User: The target is a PpiC domain-containing protein from unclassified Cyanobacteriota, possibly just one domain of it. Where does this 65-residue minibinder sit on it?

Target: MIAIAAKPRKNSIRKIDSPVFAPRTVFQCQSASRSTSRSTESPDRVLYSVIQTRSLSLAQELYFQIQEGARSFEEIARAHSEGAEAQTGGIVGPVELSTLHPRLATRLLTSQPGEVIPFGRLDQWVLIVRLEQLLP

Starting binder: QNPPSKKTYRELFKEIVELLENASDEDFEEFWDLLDYIRKAGMSKSEGAIILEEFLEKLKARLAA

Folding the sequences together gives this model.
């Protein structure tokens, strides 16, 4: 309904203040968000993996290495991701979906766990993401 | 008309990405929206390749003028 009230696409960050999913969400294992939702509600949070790079050509190469099974997502993230998530094999979250760029949140909500998607470019960053789990 | 097996999905993806380095931000966003569409529609690689080839030709035409 409307209590969450975020406008869907308005003010998607004008210019990246910082990649919302990379620097501040790296391995945030925040206990504070134990999920106050009861039982099985629609998801409010997401655990996902990301590889970010400034090179579009590298990103598409890495994307296909993952899709072909040549290297794991984690291996590639550790070796090539330029954000702090490289140290965790790309894993980010859990974070609230409302804190993500709206296009990223929508694509994660409509994917399946383990599905690797090339999100696109945000400012200087090209992102490859994989949904790990949607959470209440 | 256009033979869909000229190039694979991966080859078309790579060619598009190479052109996007010099394309507008609008072209880049159109490509990523197209990829999202292909994924959500559950297209096979051969079906997706047809779609990518059409986009590639459109992009070439825009850039070549």
């Amino acid at each position: 309904m409307i209590a969450i009230a975020a406008k869907p696409r308005k003010n998607s960050i004008r210019k990246i203040d910082s990649p919302v999913f990379a620097p501040r969400t790296v391995f945030q294992c925040q206990s504070a968000s134990r999920s106050t939702s009861r039982s099985t509600e629609s998801p409010d949070r997401v655990l996902y993996s990301v590889i970010q790079t400034r090179s579009l050509s590298l990103a598409q190469e890495l994307y296909f290495q993952i899709q072909e099974g040549a290297r794991s997502f984690e291996e590639i993230a550790r070796a090539h991701s330029e954000g702090a998530e490289a140290q965790t094999g790309g894993i980010v979250g859990p974070v609230e979906l409302s804190t993500l760029h709206p296009r990223l949140a929508t694509r994660l909500l409509t994917s399946q766990p383990g599905e690797v998607i090339p999100f696109g470019r945000l400012d200087q960053w090209v992102l490859i993401v994989r949904l790990e789990q949607l959470l209440p | 008309q256009n033979p869909p097996s000229k190039k694979t999905y991966r080859e078309l993806f790579k060619e598009i990405v190479e052109l996007l380095e010099n394309a507008s931000d609008e072209d880049f966003e159109e490509f990523w929206d197209l990829l999202d569409y292909i994924r959500k529609a559950g297209m096979s690689k051969s079906e997706g390749a047809i779609i990518l080839e059409e986009f590639l030709e459109k992009l070439k035409a825009r850039l070549a003028a």

Expert: Two binder helices cover a site where target Leu56, Phe64, Pro118 and Phe119 offer nonpolar surface, alongside polar Gln60 and charged Glu68, Arg103, Arg107 and Glu115. All structures and outcomes here are computed predictions, not measurements.

User: The best design so far is the reference for each trial, beginning with this one. How does Y9I/R10H affect the bound state?

Expert: It is predicted to be destabilised. Binder Tyr9 and Arg10 rest against target Phe64, and Arg10 forms a salt bridge with target Glu68. The variant cannot be placed reliably, but shorter, mostly neutral histidine would probably lose that bridge.

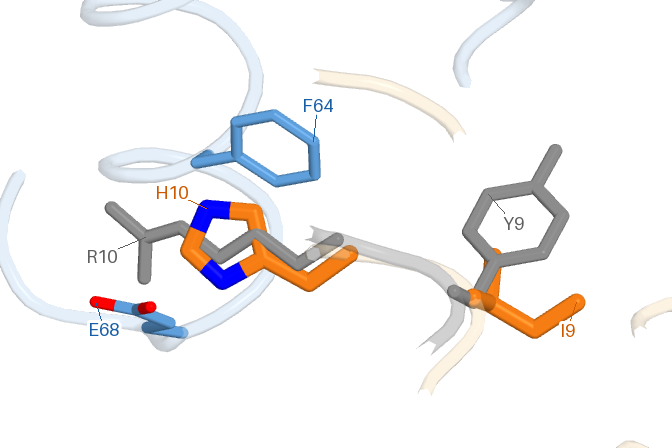
Y9I/R10H near target Phe64 and Glu68, with old side chains gray, new ones orange and target residues blue. Here and below, any dashes link polar atoms that lie close in one sampled model; the description keeps to bonds found in a majority of the models.

User: Does F13L/L20F reduce the binder's hold?

Expert: No, the predicted hold is about the same, so the reference stays. Binder Phe13 touches target Gln60, Tyr63 and Phe64, while leucine keeps only Phe64. Binder Phe20 leans on target Leu56, which Leu20 only grazes, and contacts form elsewhere with target Pro118, Phe119 and Leu122. Gains may offset losses.

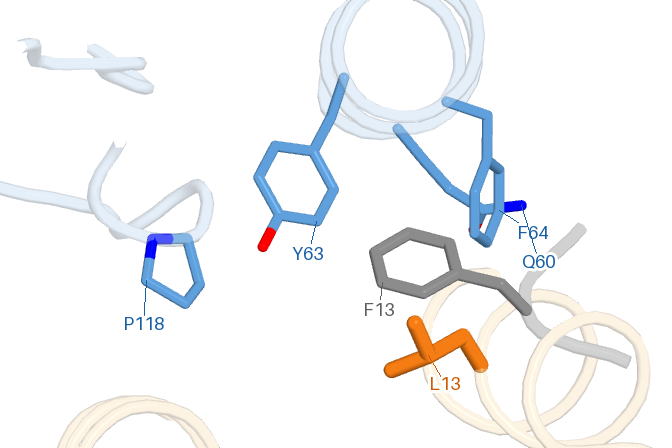
F13L beside target Gln60, Tyr63, Phe64 and Pro118.

User: What does E29K/L35A do to affinity?

Expert: It reduces predicted affinity. Binder Glu29 pairs with target Arg103, whereas lysine merely brushes target Arg107. Binder position 35 hardly reaches target Pro118 either way. A positive charge near two arginines is a plausible cost.

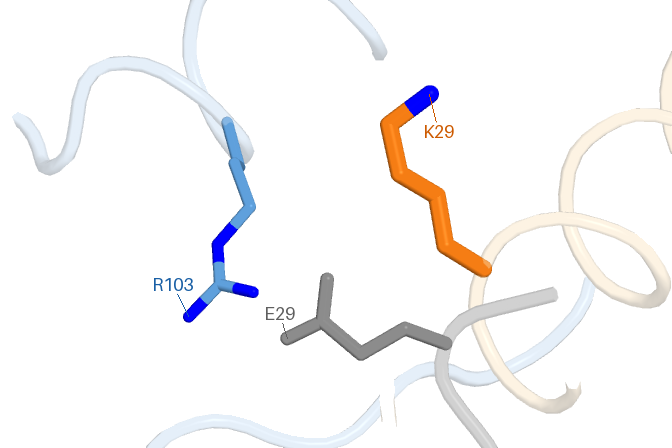
E29K beside target Arg103.

User: Does V17G/D33N undermine what the reference does well?

Expert: Yes, severely in the prediction, leaving no dependable placement. Glycine removes the binder side chain lying against target Leu56 and Gln60, and may loosen the helix. Asparagine removes the charge that binder Asp33 offers target Arg107. Either could matter.

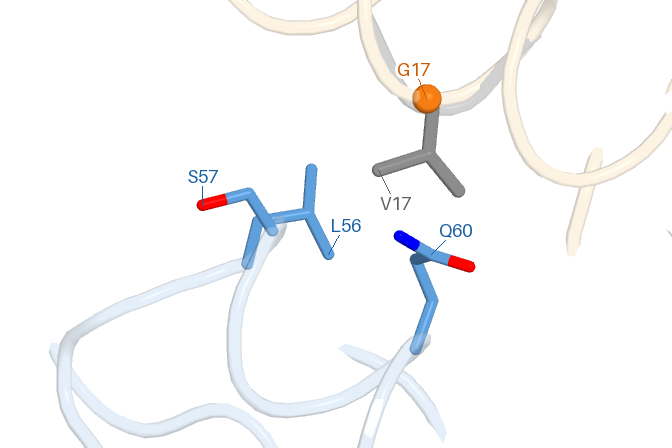
V17G, overlaid on the reference pose, near target Leu56, Ser57 and Gln60.

User: How would you characterise the impact of F13S/W32D on the bound state?

Expert: The modelled complex is destabilised. Binder Ser13 keeps only target Phe64. Binder Trp32 covers target Pro118, Phe119 and Gly120; aspartate retains Phe119 and bridges to target Arg103 and Arg107, while binder Glu29 loses its bridge. The new charge pairs apparently cannot replace two aromatic side chains.

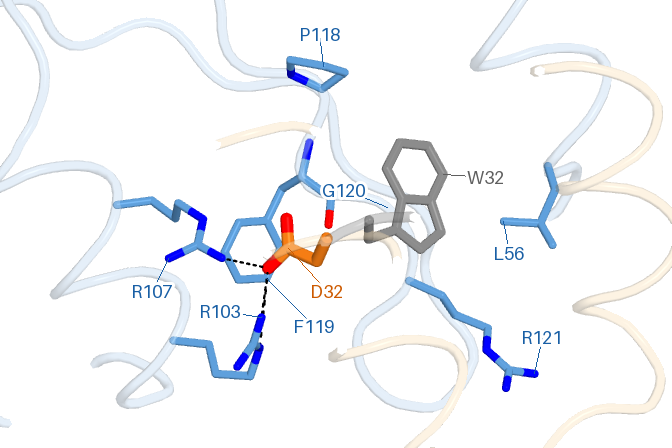
W32D among target Arg103, Arg107, Pro118, Phe119 and Gly120.

User: Does Y9W/E29S loosen the hold?

Expert: Yes, the predicted hold is reduced. Binder Trp9 loses tyrosine's contact with target Phe64, and binder Ser29 only skims target Arg103 and Arg107, without glutamate's salt bridge. Both losses may contribute.

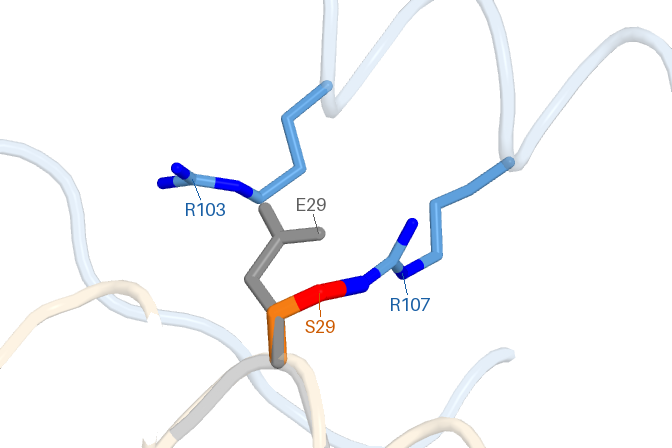
E29S near target Arg103 and Arg107, with the old binder overlaid on the new pose.

User: What happens to affinity with F13H/E21S?

Expert: Predicted affinity hardly changes, and the reference stays. Binder His13 loses target Tyr63 but keeps Phe64, reaches Phe119 and hydrogen-bonds to Gln60, perhaps an even exchange. Binder Ser21 retains little of glutamate's contact with target Leu56.

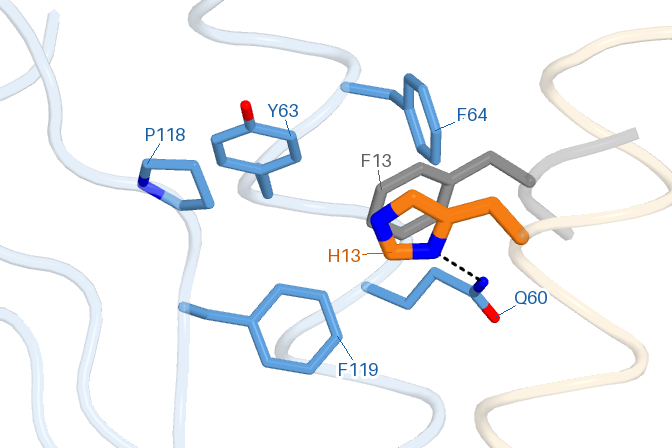
F13H among target Gln60, Tyr63, Phe64 and Phe119.

User: Does E21L/R39Y undermine the reference's strengths?

Expert: Yes, predicted binding is far worse, with no trustworthy pose. In the reference, binder Glu21 touches target Leu56 and binder Arg39 pairs with target Glu115. Tyrosine cannot supply that charge, a likely cost, though leucine's share is unknown.

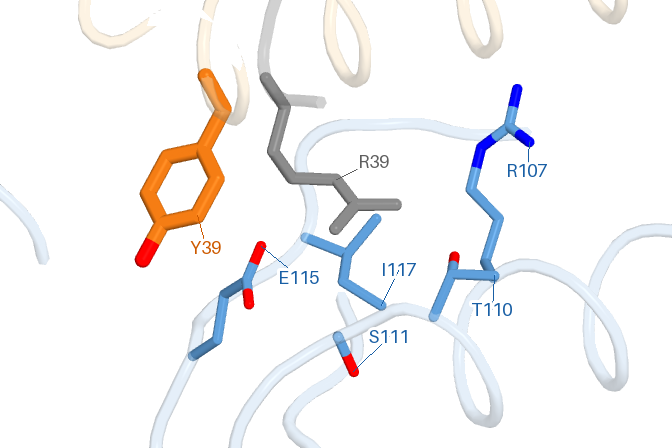
R39Y near target Arg107, Thr110, Glu115 and Ile117.

User: How does the bound state respond to F13Y/V17L?

Expert: It is predicted to be less stable. Binder Phe13 and Val17 both meet target Gln60, one helical turn apart. Enlarging both might crowd that patch, but the variant's placement is too uncertain to tell.

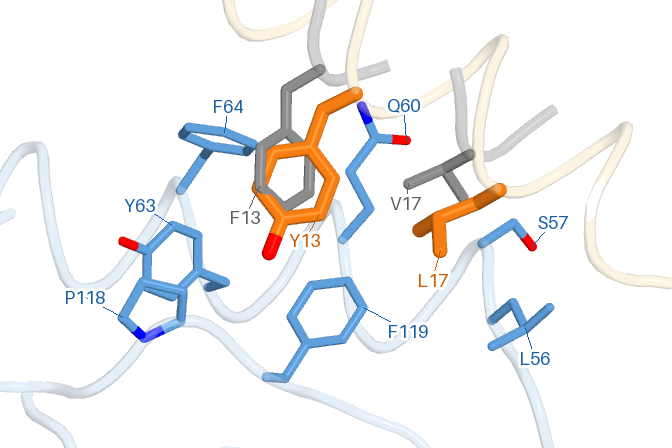
F13Y/V17L near target Leu56, Gln60, Tyr63 and Phe64.

User: Does K14E/W32F weaken the hold?

Expert: No, the predicted hold becomes firmer, and this becomes the reference. Binder Glu14 touches target Gln60 as lysine does. Binder Phe32 preserves the backbone hydrogen bond with target Arg107 and the contacts with Pro118, Phe119 and Gly120. The smaller ring may fit more easily, but these similar contacts do not explain the gain.

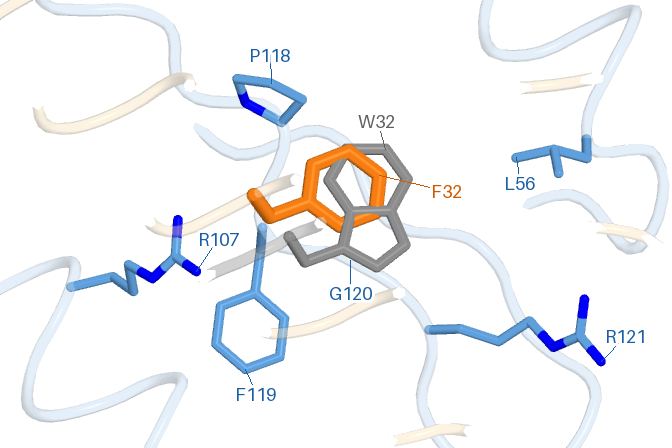
W32F among target Arg107, Pro118, Phe119 and Gly120.

User: What does F28W/K40S do to affinity?

Expert: It lowers computed affinity. Binder Trp28 meets target Leu56 and Arg121 as phenylalanine does, but the pose shifts. Binder Ser40 loses lysine's hydrogen bond and contact with target Thr110. Extra bulk or the lost bond could be responsible.

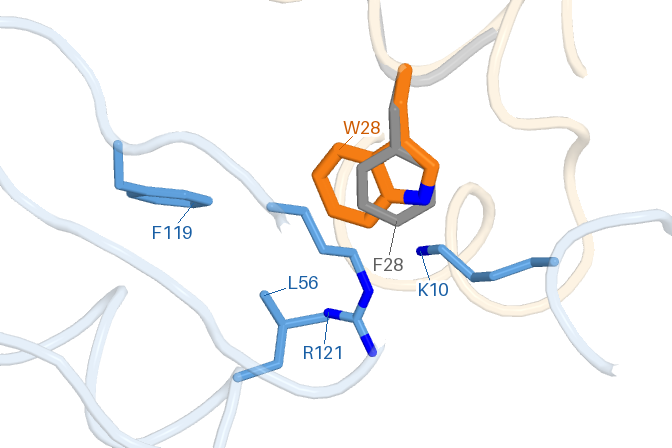
F28W near target Leu56, Phe119 and Arg121, with the old binder overlaid on the new pose.

User: Does D25E/F28M undermine what already works?

Expert: No, predicted binding improves greatly, and both substitutions enter the reference. Binder position 25 has no lasting target contact before or after. Binder Met28 keeps target Leu56 and Arg121, and binder Leu20 now settles against Leu56 too. Flexible methionine may permit closer packing, though its effect is not isolated.

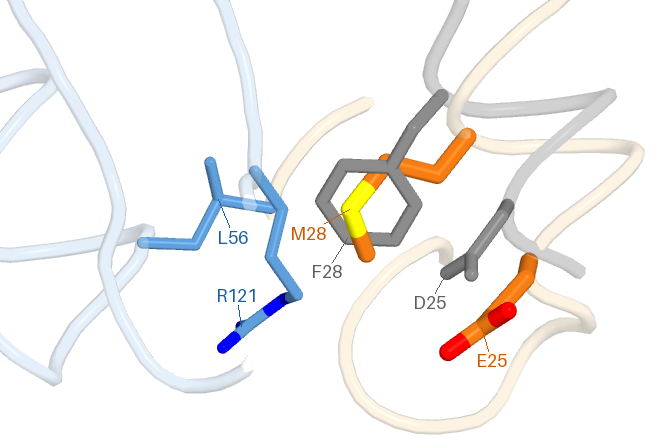
D25E/F28M with target Leu56 and Arg121.

User: What is the impact of F32W/K40V on the bound state?

Expert: The model has it destabilised. Binder Phe32 now touches target Leu56, Pro118, Phe119 and Gly120, while tryptophan keeps only the last two, suggesting a poorer fit. Binder position 40 just grazes target Thr110 with either side chain.

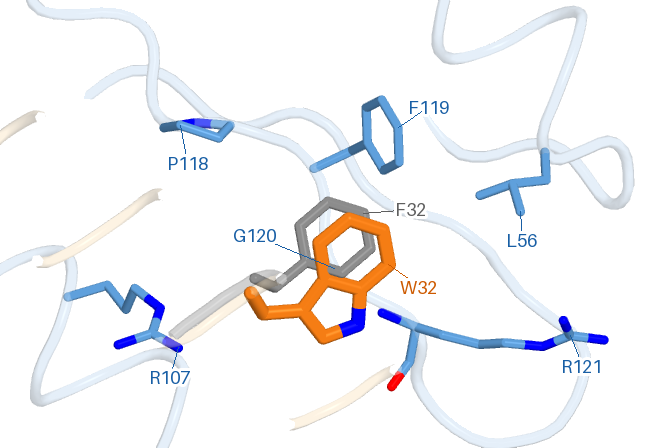
F32W among target Leu56, Pro118, Phe119 and Gly120.

User: Does F13W/L34V reduce the hold?

Expert: No, the predicted hold strengthens, making this the reference. Binder Trp13 keeps target Gln60, Tyr63 and Phe64 and adds Pro118. Its broader ring plausibly helps, although binder position 34, without steady target contact in either form, could act indirectly.

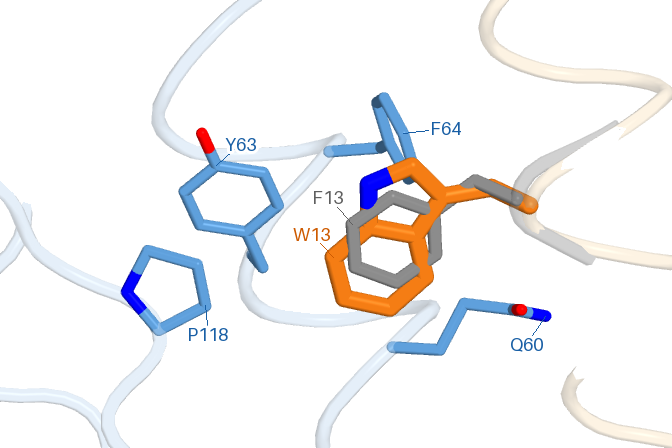
F13W beside target Gln60, Tyr63, Phe64 and Pro118.

User: How does E29H/F32N change affinity?

Expert: Predicted affinity falls sharply, and no reliable pose emerges. Binder Glu29 scarcely reaches target Arg103 in this reference, so the likelier cause is replacing binder Phe32, against the largely nonpolar patch around target Phe119, with small, polar asparagine.

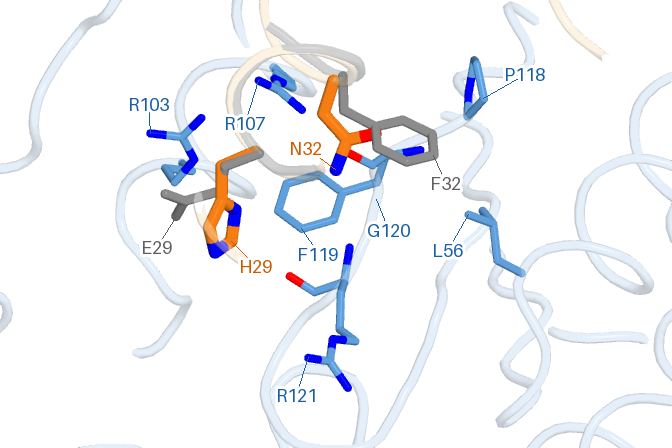
E29H/F32N, overlaid on the reference pose, near target Leu56, Arg103 and Phe119.

User: Does E21S/D33W undermine the reference?

Expert: Yes, predicted binding is far poorer, and the placement is uncertain. Binder Glu21 only brushes target Ser57, whereas binder Asp33 bridges to target Arg103 and Arg107. With E21S tolerated in an earlier pairing, suspicion falls on bulky, uncharged tryptophan.

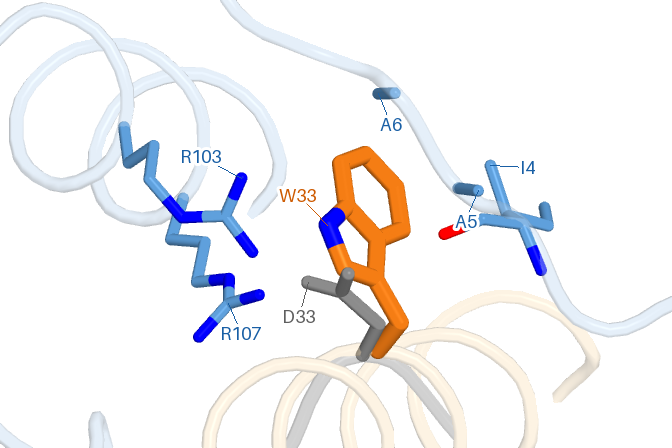
D33W, overlaid on the reference pose, near target Arg103 and Arg107.

User: How does D33L/V34I affect the bound state?

Expert: It is strongly destabilised in the prediction. Binder Leu33 loses both salt bridges and only grazes target Arg107. Binder Arg39 loses its hydrogen bonds to target Thr110 and lies near the like-charged Arg107. Binder position 34 still lacks steady contact, so disrupted charge pairing seems the main cost.

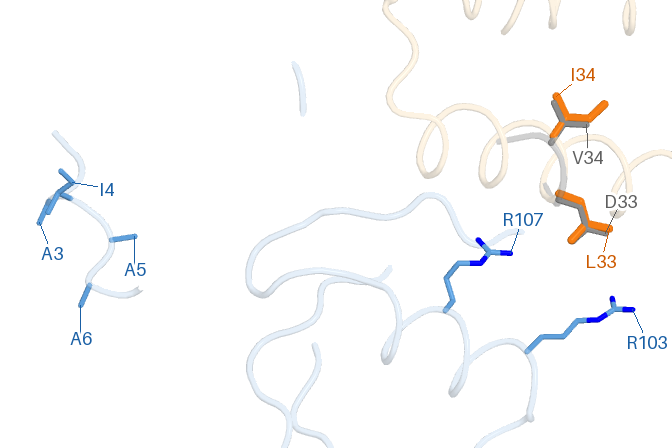
D33L/V34I with target Arg103 and Arg107.

User: Does E29K/F32Y lessen the hold?

Expert: Yes, the predicted hold is much weaker, with no credible pose. Binder Lys29 brings positive charge toward target Arg103, which glutamate lightly touches. Binder Tyr32 adds a hydroxyl where phenylalanine fits against target Leu56 and Pro118 through Gly120. Repulsion, crowding or a buried polar group could each contribute.

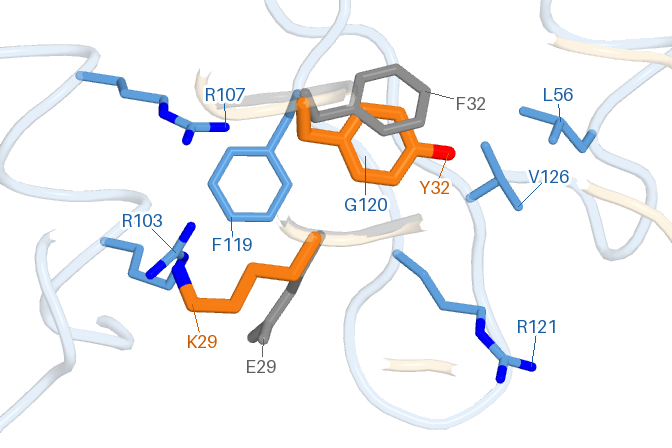
E29K/F32Y, overlaid on the reference pose, near target Leu56, Arg103, Phe119 and Gly120.

User: Which design is best overall?

Expert: The one carrying F13W/K14E/D25E/F28M/W32F/L34V. It is predicted to bind far better than the start, with a confidently modelled interface.

Final binder: QNPPSKKTYRELWEEIVELLENASEEDMEEFFDVLDYIRKAGMSKSEGAIILEEFLEKLKARLAA

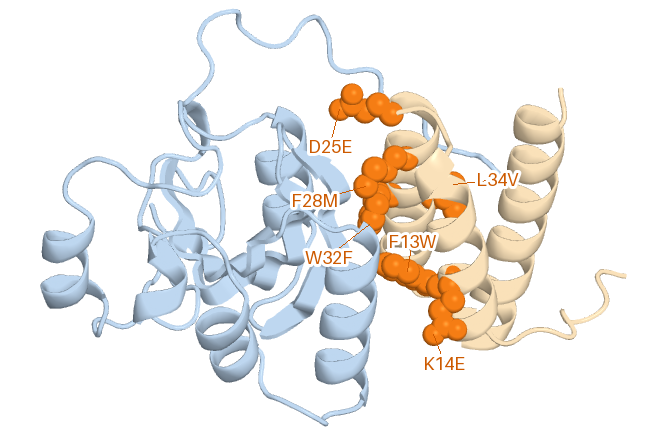
The final complex, with the target pale blue, the binder pale orange and side chains that differ from the start as orange spheres.

User: What does this target want from a binder?

Expert: The predictions favor fitted nonpolar side chains bordered by complementary charges, though paired substitutions leave individual credit uncertain. On the binder's first helix, they favor broad Trp13 against target Tyr63, Phe64 and Pro118, with binder Val17 and Leu20 against target Leu56. On the second, they favor flexible Met28 beside target Leu56 and Arg121, and binder Phe32 over target Pro118 through Gly120.

Around that core, binder Asp33 and Asp36 supply negative charge to target Arg107, with Asp33 also reaching Arg103. Binder Arg10 and Arg39 pair with target Glu68 and Glu115, respectively.

In the binder, the predictions argue against removing the charges at positions 10, 33 and 39, replacing Glu29, putting glycine or leucine at 17, enlarging 28 to tryptophan, or making 32 larger or more polar than phenylalanine.